The target is an ester cyclase from Bacteroidota.

Target sequence: MDESKSETSQTVYAVSRAILQANWEKLDNLLDPDFTYTGDGYHFSKDEYIGFMQDLRGAFSNFEMILEKTITENDFVSIRFTSKVVNTGSFMGSPANQKNLTITGIFQRKVANGKVLQEWQTTDLLGTMSQIGFGATFGYAVFVTGFKLKQKPIRRKPNDFLHINGNVSNFDMLKAKEKNTYIKNYLKKN

Starting minibinder sequence: MDPELQEVIDEFDAMLESGEESEDEAYMIAGLKLVKIYRENEPEDPEEYQEAFEEIMRKYYEAKNN

In silico complex, binder last:
Amino acid sequence: MDESKSETSQTVYAVSRAILQANWEKLDNLLDPDFTYTGDGYHFSKDEYIGFMQDLRGAFSNFEMILEKTITENDFVSIRFTSKVVNTGSFMGSPANQKNLTITGIFQRKVANGKVLQEWQTTDLLGTMSQIGFGATFGYAVFVTGFKLKQKPIRRKPNDFLHINGNVSNFDMLKAKEKNTYIKNYLKKN
Amino acid sequence: MDPELQEVIDEFDAMLESGEESEDEAYMIAGLKLVKIYRENEPEDPEEYQEAFEEIMRKYYEAKNN
């Protein structure tokens, strides 16, 4: 049977689509109230996960995600993915480097009662570090290992991102170039 | 900015101007100094340390582009 067509798989795909579309209300509706995330050294509640995905969408433009292989067993869906992005915004304190990046990884989502309840994810960090160069790699080590900055992401309201009547208050932490890039890409998709 | 952190930035600028250390070496030295001071002071809010290192990164990339 084609596991990619199951109702469980479709729910999991919808989460990824909502993130790529920056549709945070839809994302909230797809995640169980008790949703948790574990991956790449982080543990997030639902609101932290949404905030983290908002941070990612602010830092990376031209986001293209390819779902290379889907495996579904009962309530679990595992997806090997490839994402192609451009780092046009700052992320985790590291400034934008304008590089094209190919990021690969695997995530697994558990569906319960028609919603995603859990996500586990790992990224090929060595492959990513080989693309960003020494300066960014050392910078990451200083922030994460040195300062131990695994700060919890903060979920922001949709209007604070956009777009609607020029409200950019959540963007106060972003540099002007990054804000313009984010707004441009969001408007193209909506 | 905390004078101790500004001193690290000023020393980084001096290392770049002298040329005795490579840009990579100066960058690593400055970053490690900030980490050492951070761990010694155990600040409740790391914001100034983040800002100091972001400034060093900016200068580092400017130097590498020349």
């Amino acid at each position: 049977m084609d596991e990619s067509k199951s109702e469980t798989s479709q729910t999991v795909y919808a989460v990824s689509r909502a993130i790529l579309q920056a549709n945070w209300e839809k994302l909230d509706n797809l995640l169980d109230p008790d949703f948790t995330y574990t991956g790449d050294g982080y543990h997030f509640s639902k609101d932290e996960y949404i905030g983290f995905m908002q941070d990612l969408r602010g830092a990376f433009s031209n986001f293209e995600m390819i779902l290379e292989k889907t495996i579904t067993e009962n309530d679990f869906v595992s997806i090997r993915f490839t994402s192609k992005v451009v780092n046009t915004g700052s992320f985790m304190g590291s400034p934008a480097n304008q590089k094209n990046l190919t990021i690969t990884g695997i995530f697994q989502r558990k569906v319960a009662n028609g919603k995603v309840l859990q996500e586990w994810q790992t990224t090929d960090l060595l492959g990513t570090m080989s693309q960003i160069g020494f300066g960014a790699t050392f910078g990451y080590a200083v922030f994460v290992t040195g300062f131990k900055l695994k700060q919890k992401p903060i979920r922001r309201k949709p209007n604070d991102f956009l777009h609607i009547n020029g409200n950019v208050s959540n963007f106060d932490m972003l540099k002007a170039k990054e804000k313009n890039t984010y707004i441009k890409n969001y408007l193209k998709k909506n | 900015m905390d004078p101790e952190l500004q001193e690290v930035i000023d020393e980084f600028d001096a290392m770049l101007e002298s040329g005795e250390e490579s840009e990579d070496e100066a960058y690593m030295i400055a970053g490690l100094k900030l980490v050492k001071i951070y761990r010694e002071n155990e600040p409740e809010d790391p914001e100034e340390y983040q800002e100091a290192f972001e400034e060093i990164m900016r200068k580092y990339y400017e130097a590498k582009n020349n």

All structures and effects on binding described here are computed predictions, not measurements.

Each mutant is built on the best design so far, called the template. The first swap changes the binder's glutamine 50 to asparagine, shortening a side chain in helix 3 that rests against the target's Phe143. The mutant is predicted to match the template, which stays as it is. Asn50 still reaches Phe143, and binder Glu47 gains a salt bridge to target Lys184. The shorter amide seems an adequate substitute here.

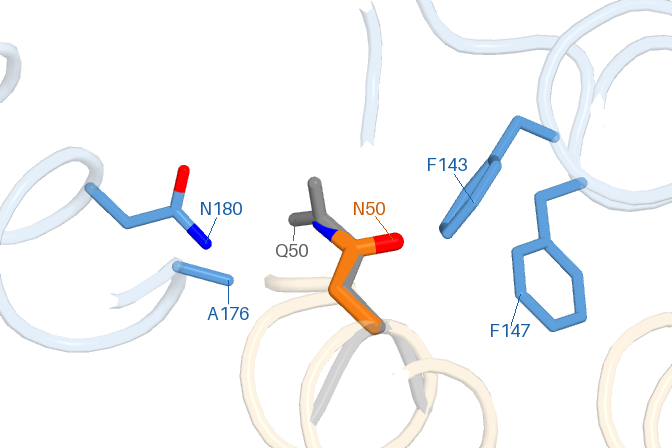
Glutamine 50 to asparagine near target Phe143, Phe147, Ala176 and Asn180, with the old binder laid onto the new pose (old side chain gray, new one orange, target blue). In every panel, a dashed line is a polar contact in that particular model; the text goes by what most predictions agree on, which may be fewer bonds.

Changing phenylalanine 53 to lysine replaces a ring in helix 3 that lies among the target's Phe138, Gly139, Val142, Phe143 and Phe147. For binding, the mutant is predicted to be inferior to the template. Lys53 keeps Phe143 and Phe147 and hydrogen-bonds to the backbone of target Gly93, but leaves the rest of the patch, while binder Asp24 and Tyr27 lose target Phe134. A flexible, charged chain probably fills this greasy site poorly.

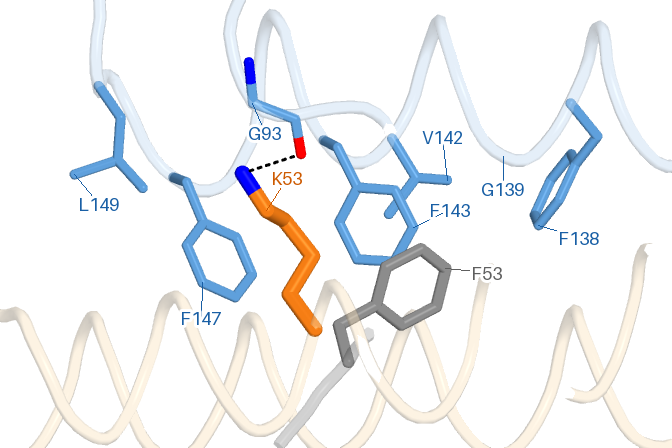
Phenylalanine 53 to lysine, with target Gly93, Phe138, Val142, Phe143 and Phe147.

Further along helix 3, tyrosine 61 to glutamate alters a residue that touches the target's Gly135 and hydrogen-bonds to the backbone of Ala136. The swap leaves the modelled grip about the same and is not kept. Glu61 only grazes Gly135 and makes no such bond, suggesting that the tyrosine's contacts contribute little in this pose.

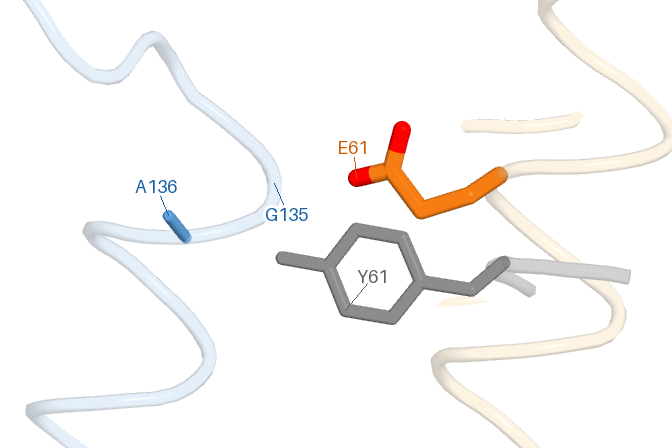
Tyrosine 61 to glutamate, with target Gly135 and Ala136.

In helix 2, tyrosine 27 to leucine replaces a ring that contacts the target's Phe134, Gly135 and Phe138 and hydrogen-bonds to the Gly135 backbone. Predicted affinity rises, and this mutant becomes the template. Leu27 retains only Gly135 and Phe138, but helix 3 now engages a target loop: binder Glu54 and Arg58 meet Pro95, and Tyr61 trades Gly135 and its hydrogen bond for contact with Asn97. The smaller side chain may let the binder settle differently against the target.

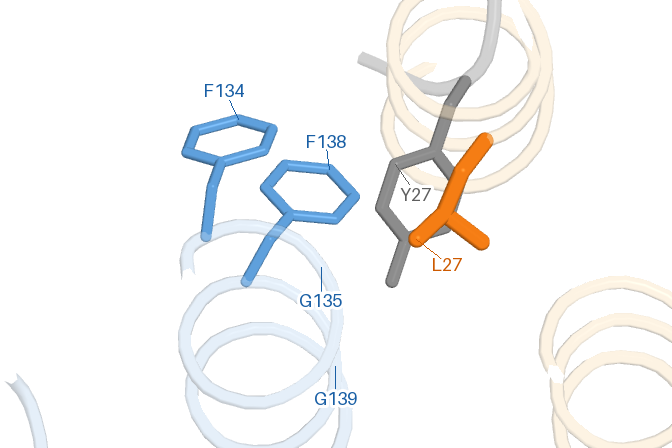
Tyrosine 27 to leucine, with target Phe134, Gly135, Phe138 and Gly139.

Tyrosine 61 to phenylalanine removes the hydroxyl from a binder ring that now sits against the target's Pro95, Asn97 and Ala136. The swap appears unfavorable to predicted binding and is dropped. Phe61 exchanges Pro95 for Ala96, and binder Tyr60 gains a hydrogen bond to the target's Gly135 backbone, while Val35 loses target Val142. Glutamate was tolerated on the earlier template, so position 61 may matter more since its surroundings shifted, though the contacts give no clear cause.

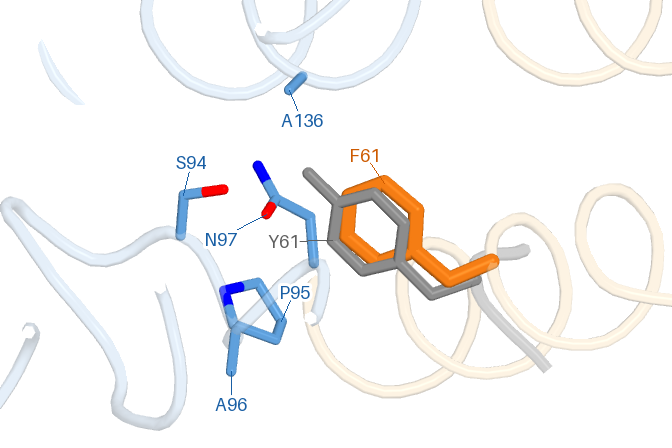
Tyrosine 61 to phenylalanine, with target Pro95, Ala96, Asn97 and Ala136.

The next mutant pairs proline 3 to glutamate with leucine 27 to phenylalanine. Pro3, in helix 1, has no lasting contact with the target, whereas Leu27 touches its Gly135 and Phe138. In the prediction, the pair underperforms the template by a wide margin. Glu3 also stays clear, and Phe27 adds target Gly139, but binder Asp24 loses Phe134 and Glu54 loses Pro95. A ring at 27 may undo the fit that leucine allowed, although an effect of Glu3 cannot be excluded.

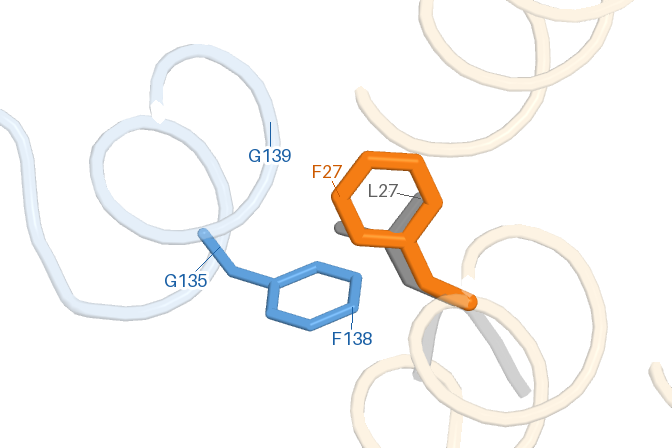
Leucine 27 to phenylalanine, with target Gly135, Phe138 and Gly139.

Near the start of helix 3, glutamate 47 to alanine removes the template's salt bridge with the target's Lys184. The mutant is predicted to be the superior binder and takes over as the template. Ala47 lies against target Lys177 instead. An exposed salt bridge often yields little because water competes for both charges, and a small, helix-favoring residue may fit more closely against this second target helix.

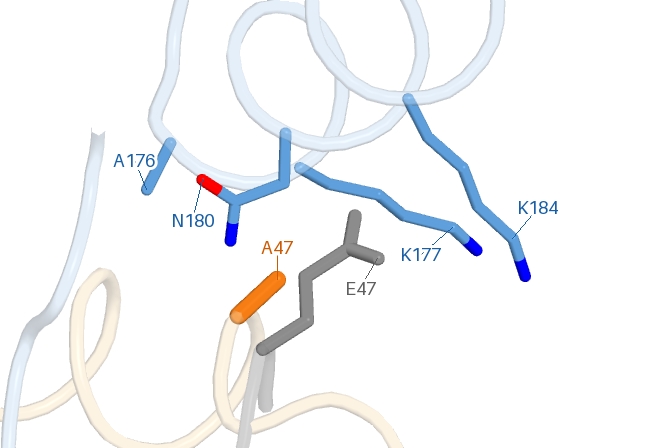
Glutamate 47 to alanine, with target Ala176, Lys177, Asn180 and Lys184.

Glycine 31 to arginine puts a long, charged side chain on helix 2, where the binder only brushes the target's Phe138 and Val142. The predicted grip loosens drastically, and the swap is discarded. No reliable pose emerges, so new contacts cannot be assigned. Glycine probably lets the helices approach closely, leaving no room for arginine and no partner for its charge.

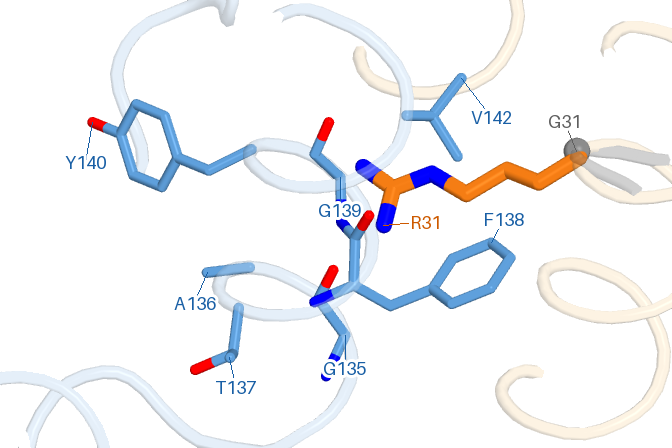
Glycine 31 to arginine, laid onto the earlier design's pose, with target Gly135, Phe138, Gly139 and Val142.

Tyrosine 38 to phenylalanine alters a helix 2 residue that both leans on the target's Phe147 and hydrogen-bonds to its backbone. Computed affinity falls, so the template stands. Phe38 still leans on Phe147 but cannot form the bond. Binder Pro46 gains target Leu149, while Gln50 loses its hydrogen bond to target Asn180. These lost polar contacts may account for the decline in this setting.

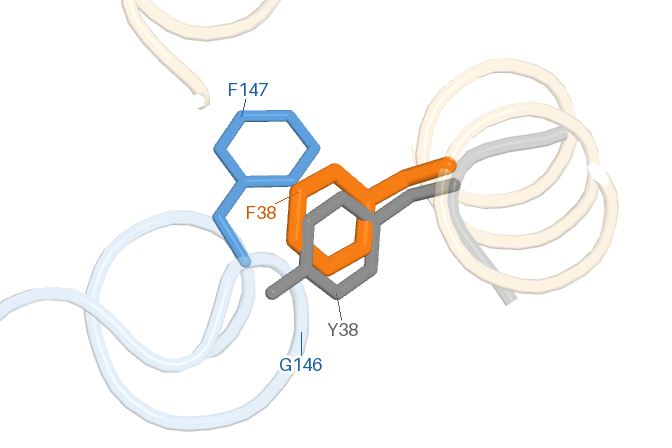
Tyrosine 38 to phenylalanine, with target Gly146 and Phe147.

Tyrosine 60 to methionine replaces a helix 3 ring resting on the target's Gly135. The swap seems highly unfavorable to modelled binding and is rejected. Met60 still touches Gly135, while binder Val35 shifts from target Val142 to Phe147. A flat ring may cover the exposed backbone at a glycine better than a flexible chain does, but the contacts hardly explain so large an effect.

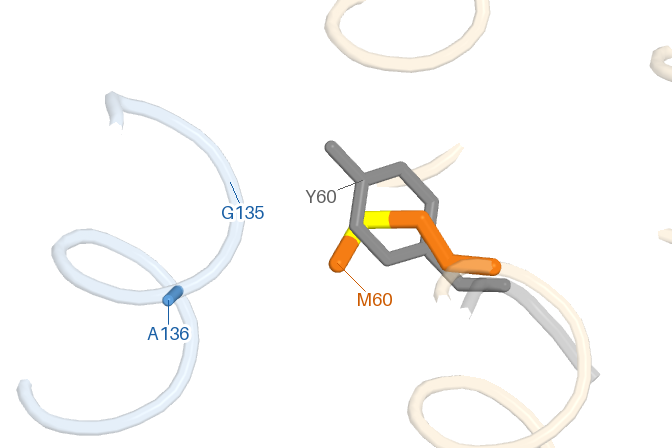
Tyrosine 60 to methionine, with target Gly135 and Ala136.

Phenylalanine 53 to tyrosine adds a hydroxyl to the binder ring nestled among the target's Phe138, Gly139, Val142, Phe143 and Phe147. This mutant is predicted to fall far short of the template, and it yields no trustworthy pose. The site presumably has neither space nor a hydrogen-bonding partner for the hydroxyl, consistent with its poor tolerance of lysine.

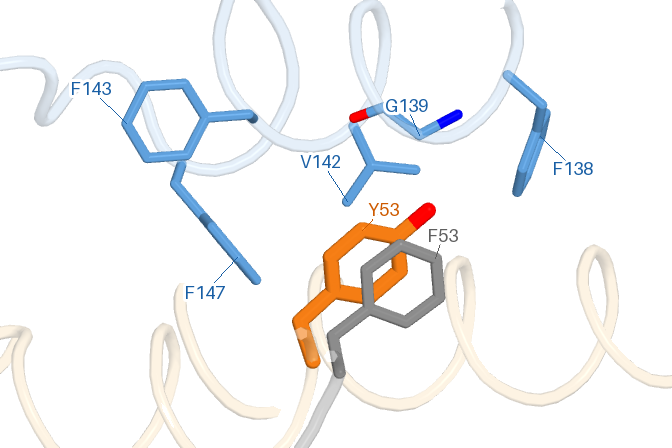
Phenylalanine 53 to tyrosine, with target Phe138, Gly139, Val142, Phe143 and Phe147.

Aspartate 24 to leucine is next combined with tyrosine 38 to phenylalanine, both in helix 2. Asp24 touches the target's Phe134, and Tyr38 has its ring contact and backbone hydrogen bond with Phe147. The pair is expected to bind better than the template, and both swaps are carried forward. Leu24 stays on Phe134, Phe38 covers Gly146 as well as Phe147, and binder Pro46 and Ala47 gain target Leu149 and Ala176, respectively. Since Phe38 alone lowered predicted binding on the same template, Leu24 makes the difference, probably because a hydrocarbon suits an aromatic neighbor better than a carboxylate does. Whether Phe38 helps alongside it is untested.

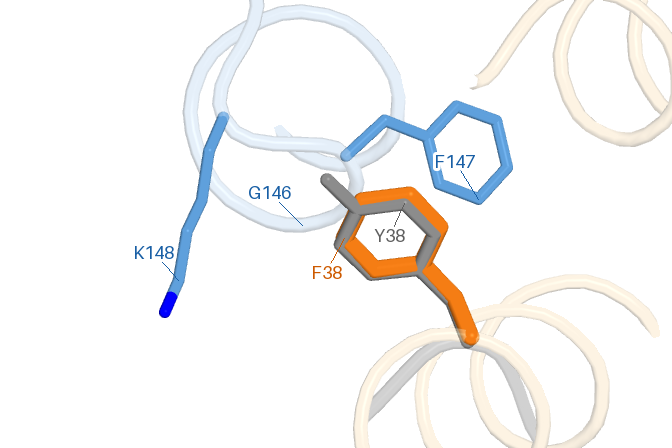
Tyrosine 38 to phenylalanine in the double mutant, with target Gly146, Phe147 and Lys148.

Another pair, in helix 3, is glutamate 51 to alanine and methionine 57 to phenylalanine. Glu51 touches the target's Ala176, and Met57 lies against its Pro95, Gly139 and Phe143. Together the swaps greatly weaken the computed grip, and neither is kept. Ala51 has no lasting contact, while Phe57 adds target Ser94 and Ala136. Elsewhere, binder Val35 loses Val142, Phe38 loses Gly146, and Asp45 loses its hydrogen bond to Asn180. The rigid ring may wedge the partners apart, but the two swaps cannot be judged separately.

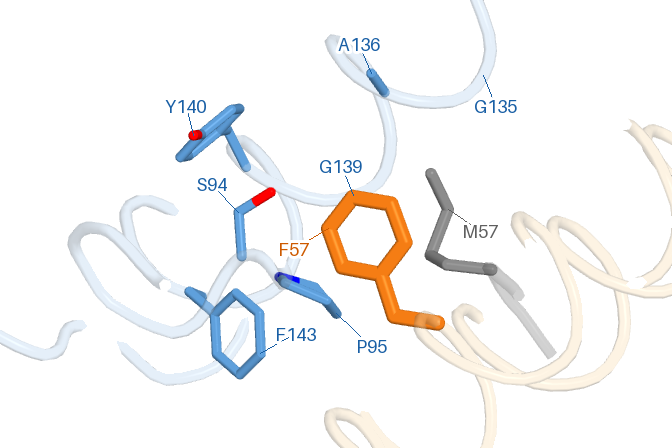
Methionine 57 to phenylalanine, with target Ser94, Pro95, Ala136, Gly139 and Phe143.

Methionine 28 to valine shortens a helix 2 side chain that spans the target's Phe134 and Phe138. Predicted affinity is essentially flat, and the template retains methionine. Val28 reaches only Phe138. The lost contact may matter little because binder Leu24 also covers Phe134.

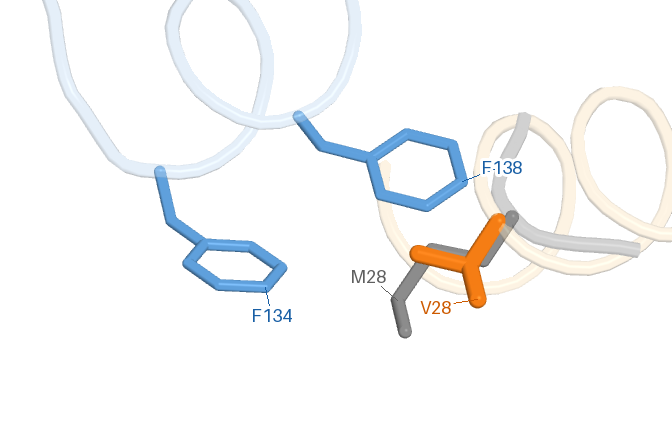
Methionine 28 to valine, with target Phe134 and Phe138.

Phenylalanine 53 to leucine puts a smaller hydrophobic group in place of the ring, which in this template contacts the target's Gly139, Val142, Phe143 and Phe147. The swap appears very damaging to predicted binding and is set aside. Leu53 no longer reaches Gly139. Despite new hydrogen bonds from binder Arg39 and Tyr61, the contacts of Phe38 with target Gly146, Asp45 with Asn180 and Ala47 with Ala176 disappear. Hydrophobicity alone seems insufficient, and the site probably needs the ring's size and flat shape.

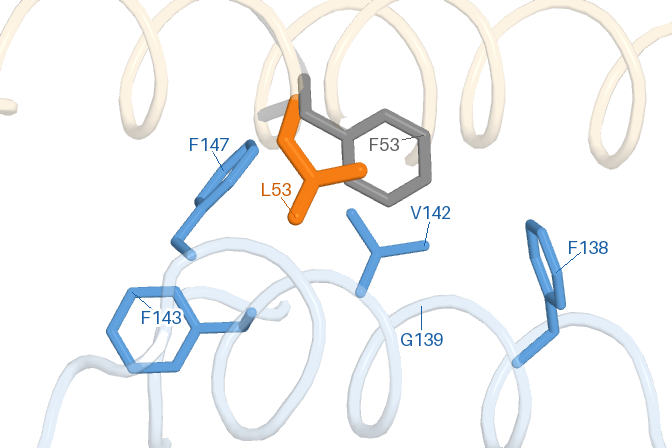
Phenylalanine 53 to leucine, with target Phe138, Gly139, Val142, Phe143 and Phe147.

Phenylalanine 53 to tyrosine is then paired with tyrosine 61 to arginine. Phe53 occupies the same hydrophobic site, and Tyr61 lies along the target's Pro95, Ala96, Asn97 and Ala136. The mutant is predicted to underperform the template severely, with no dependable pose. Tyr53 alone did the same on an earlier template and could explain the result, so little can be inferred about Arg61.

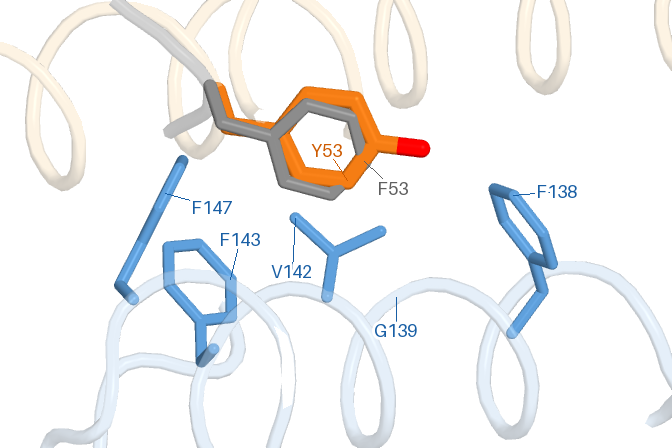
Phenylalanine 53 to tyrosine in the double mutant, with target Phe138, Gly139, Val142, Phe143 and Phe147.

The best design overall carries aspartate 24 to leucine, tyrosine 27 to leucine, tyrosine 38 to phenylalanine and glutamate 47 to alanine. Its interface is modelled with confidence, and it is predicted to bind far better than the starting design.

Final sequence: MDPELQEVIDEFDAMLESGEESELEALMIAGLKLVKIFRENEPEDPAEYQEAFEEIMRKYYEAKNN

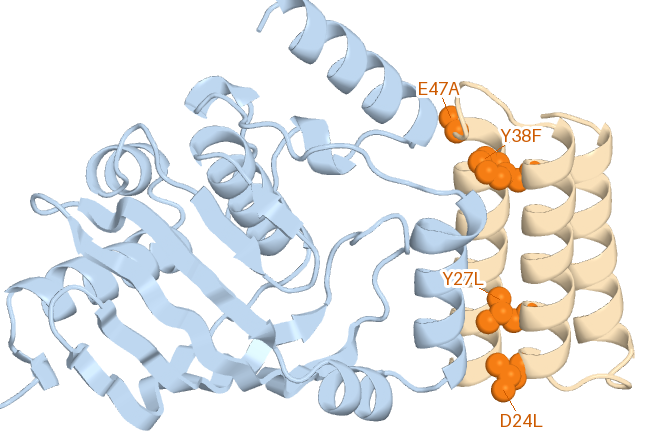
The whole final complex, with the target pale blue, the binder pale orange and the side chains that differ from the start as orange spheres.

For this target, the predictions favor a closely fitted, nonpolar face on binder helices 2 and 3, covering the target helix from Phe134 to Phe147. At its center they favor phenylalanine at binder position 53, over lysine, tyrosine or leucine, and glycine over arginine at 31. Leucines at 24 and 27 suit the target's Phe134, Gly135 and Phe138, while 28 accepts methionine or valine. Tyrosine is preferred at 60, over target Gly135, and at 61, beside the loop from Pro95 to Asn97. Alanine at 47 suits the target's Ala176 and Lys177, and 38 holds a ring against Phe147, with phenylalanine supported only in the company of Leu24. The predictions argue against burying charges or hydroxyls in the center and, less firmly, against rings at 27 and 57, where extra contacts did not bring better modelled binding.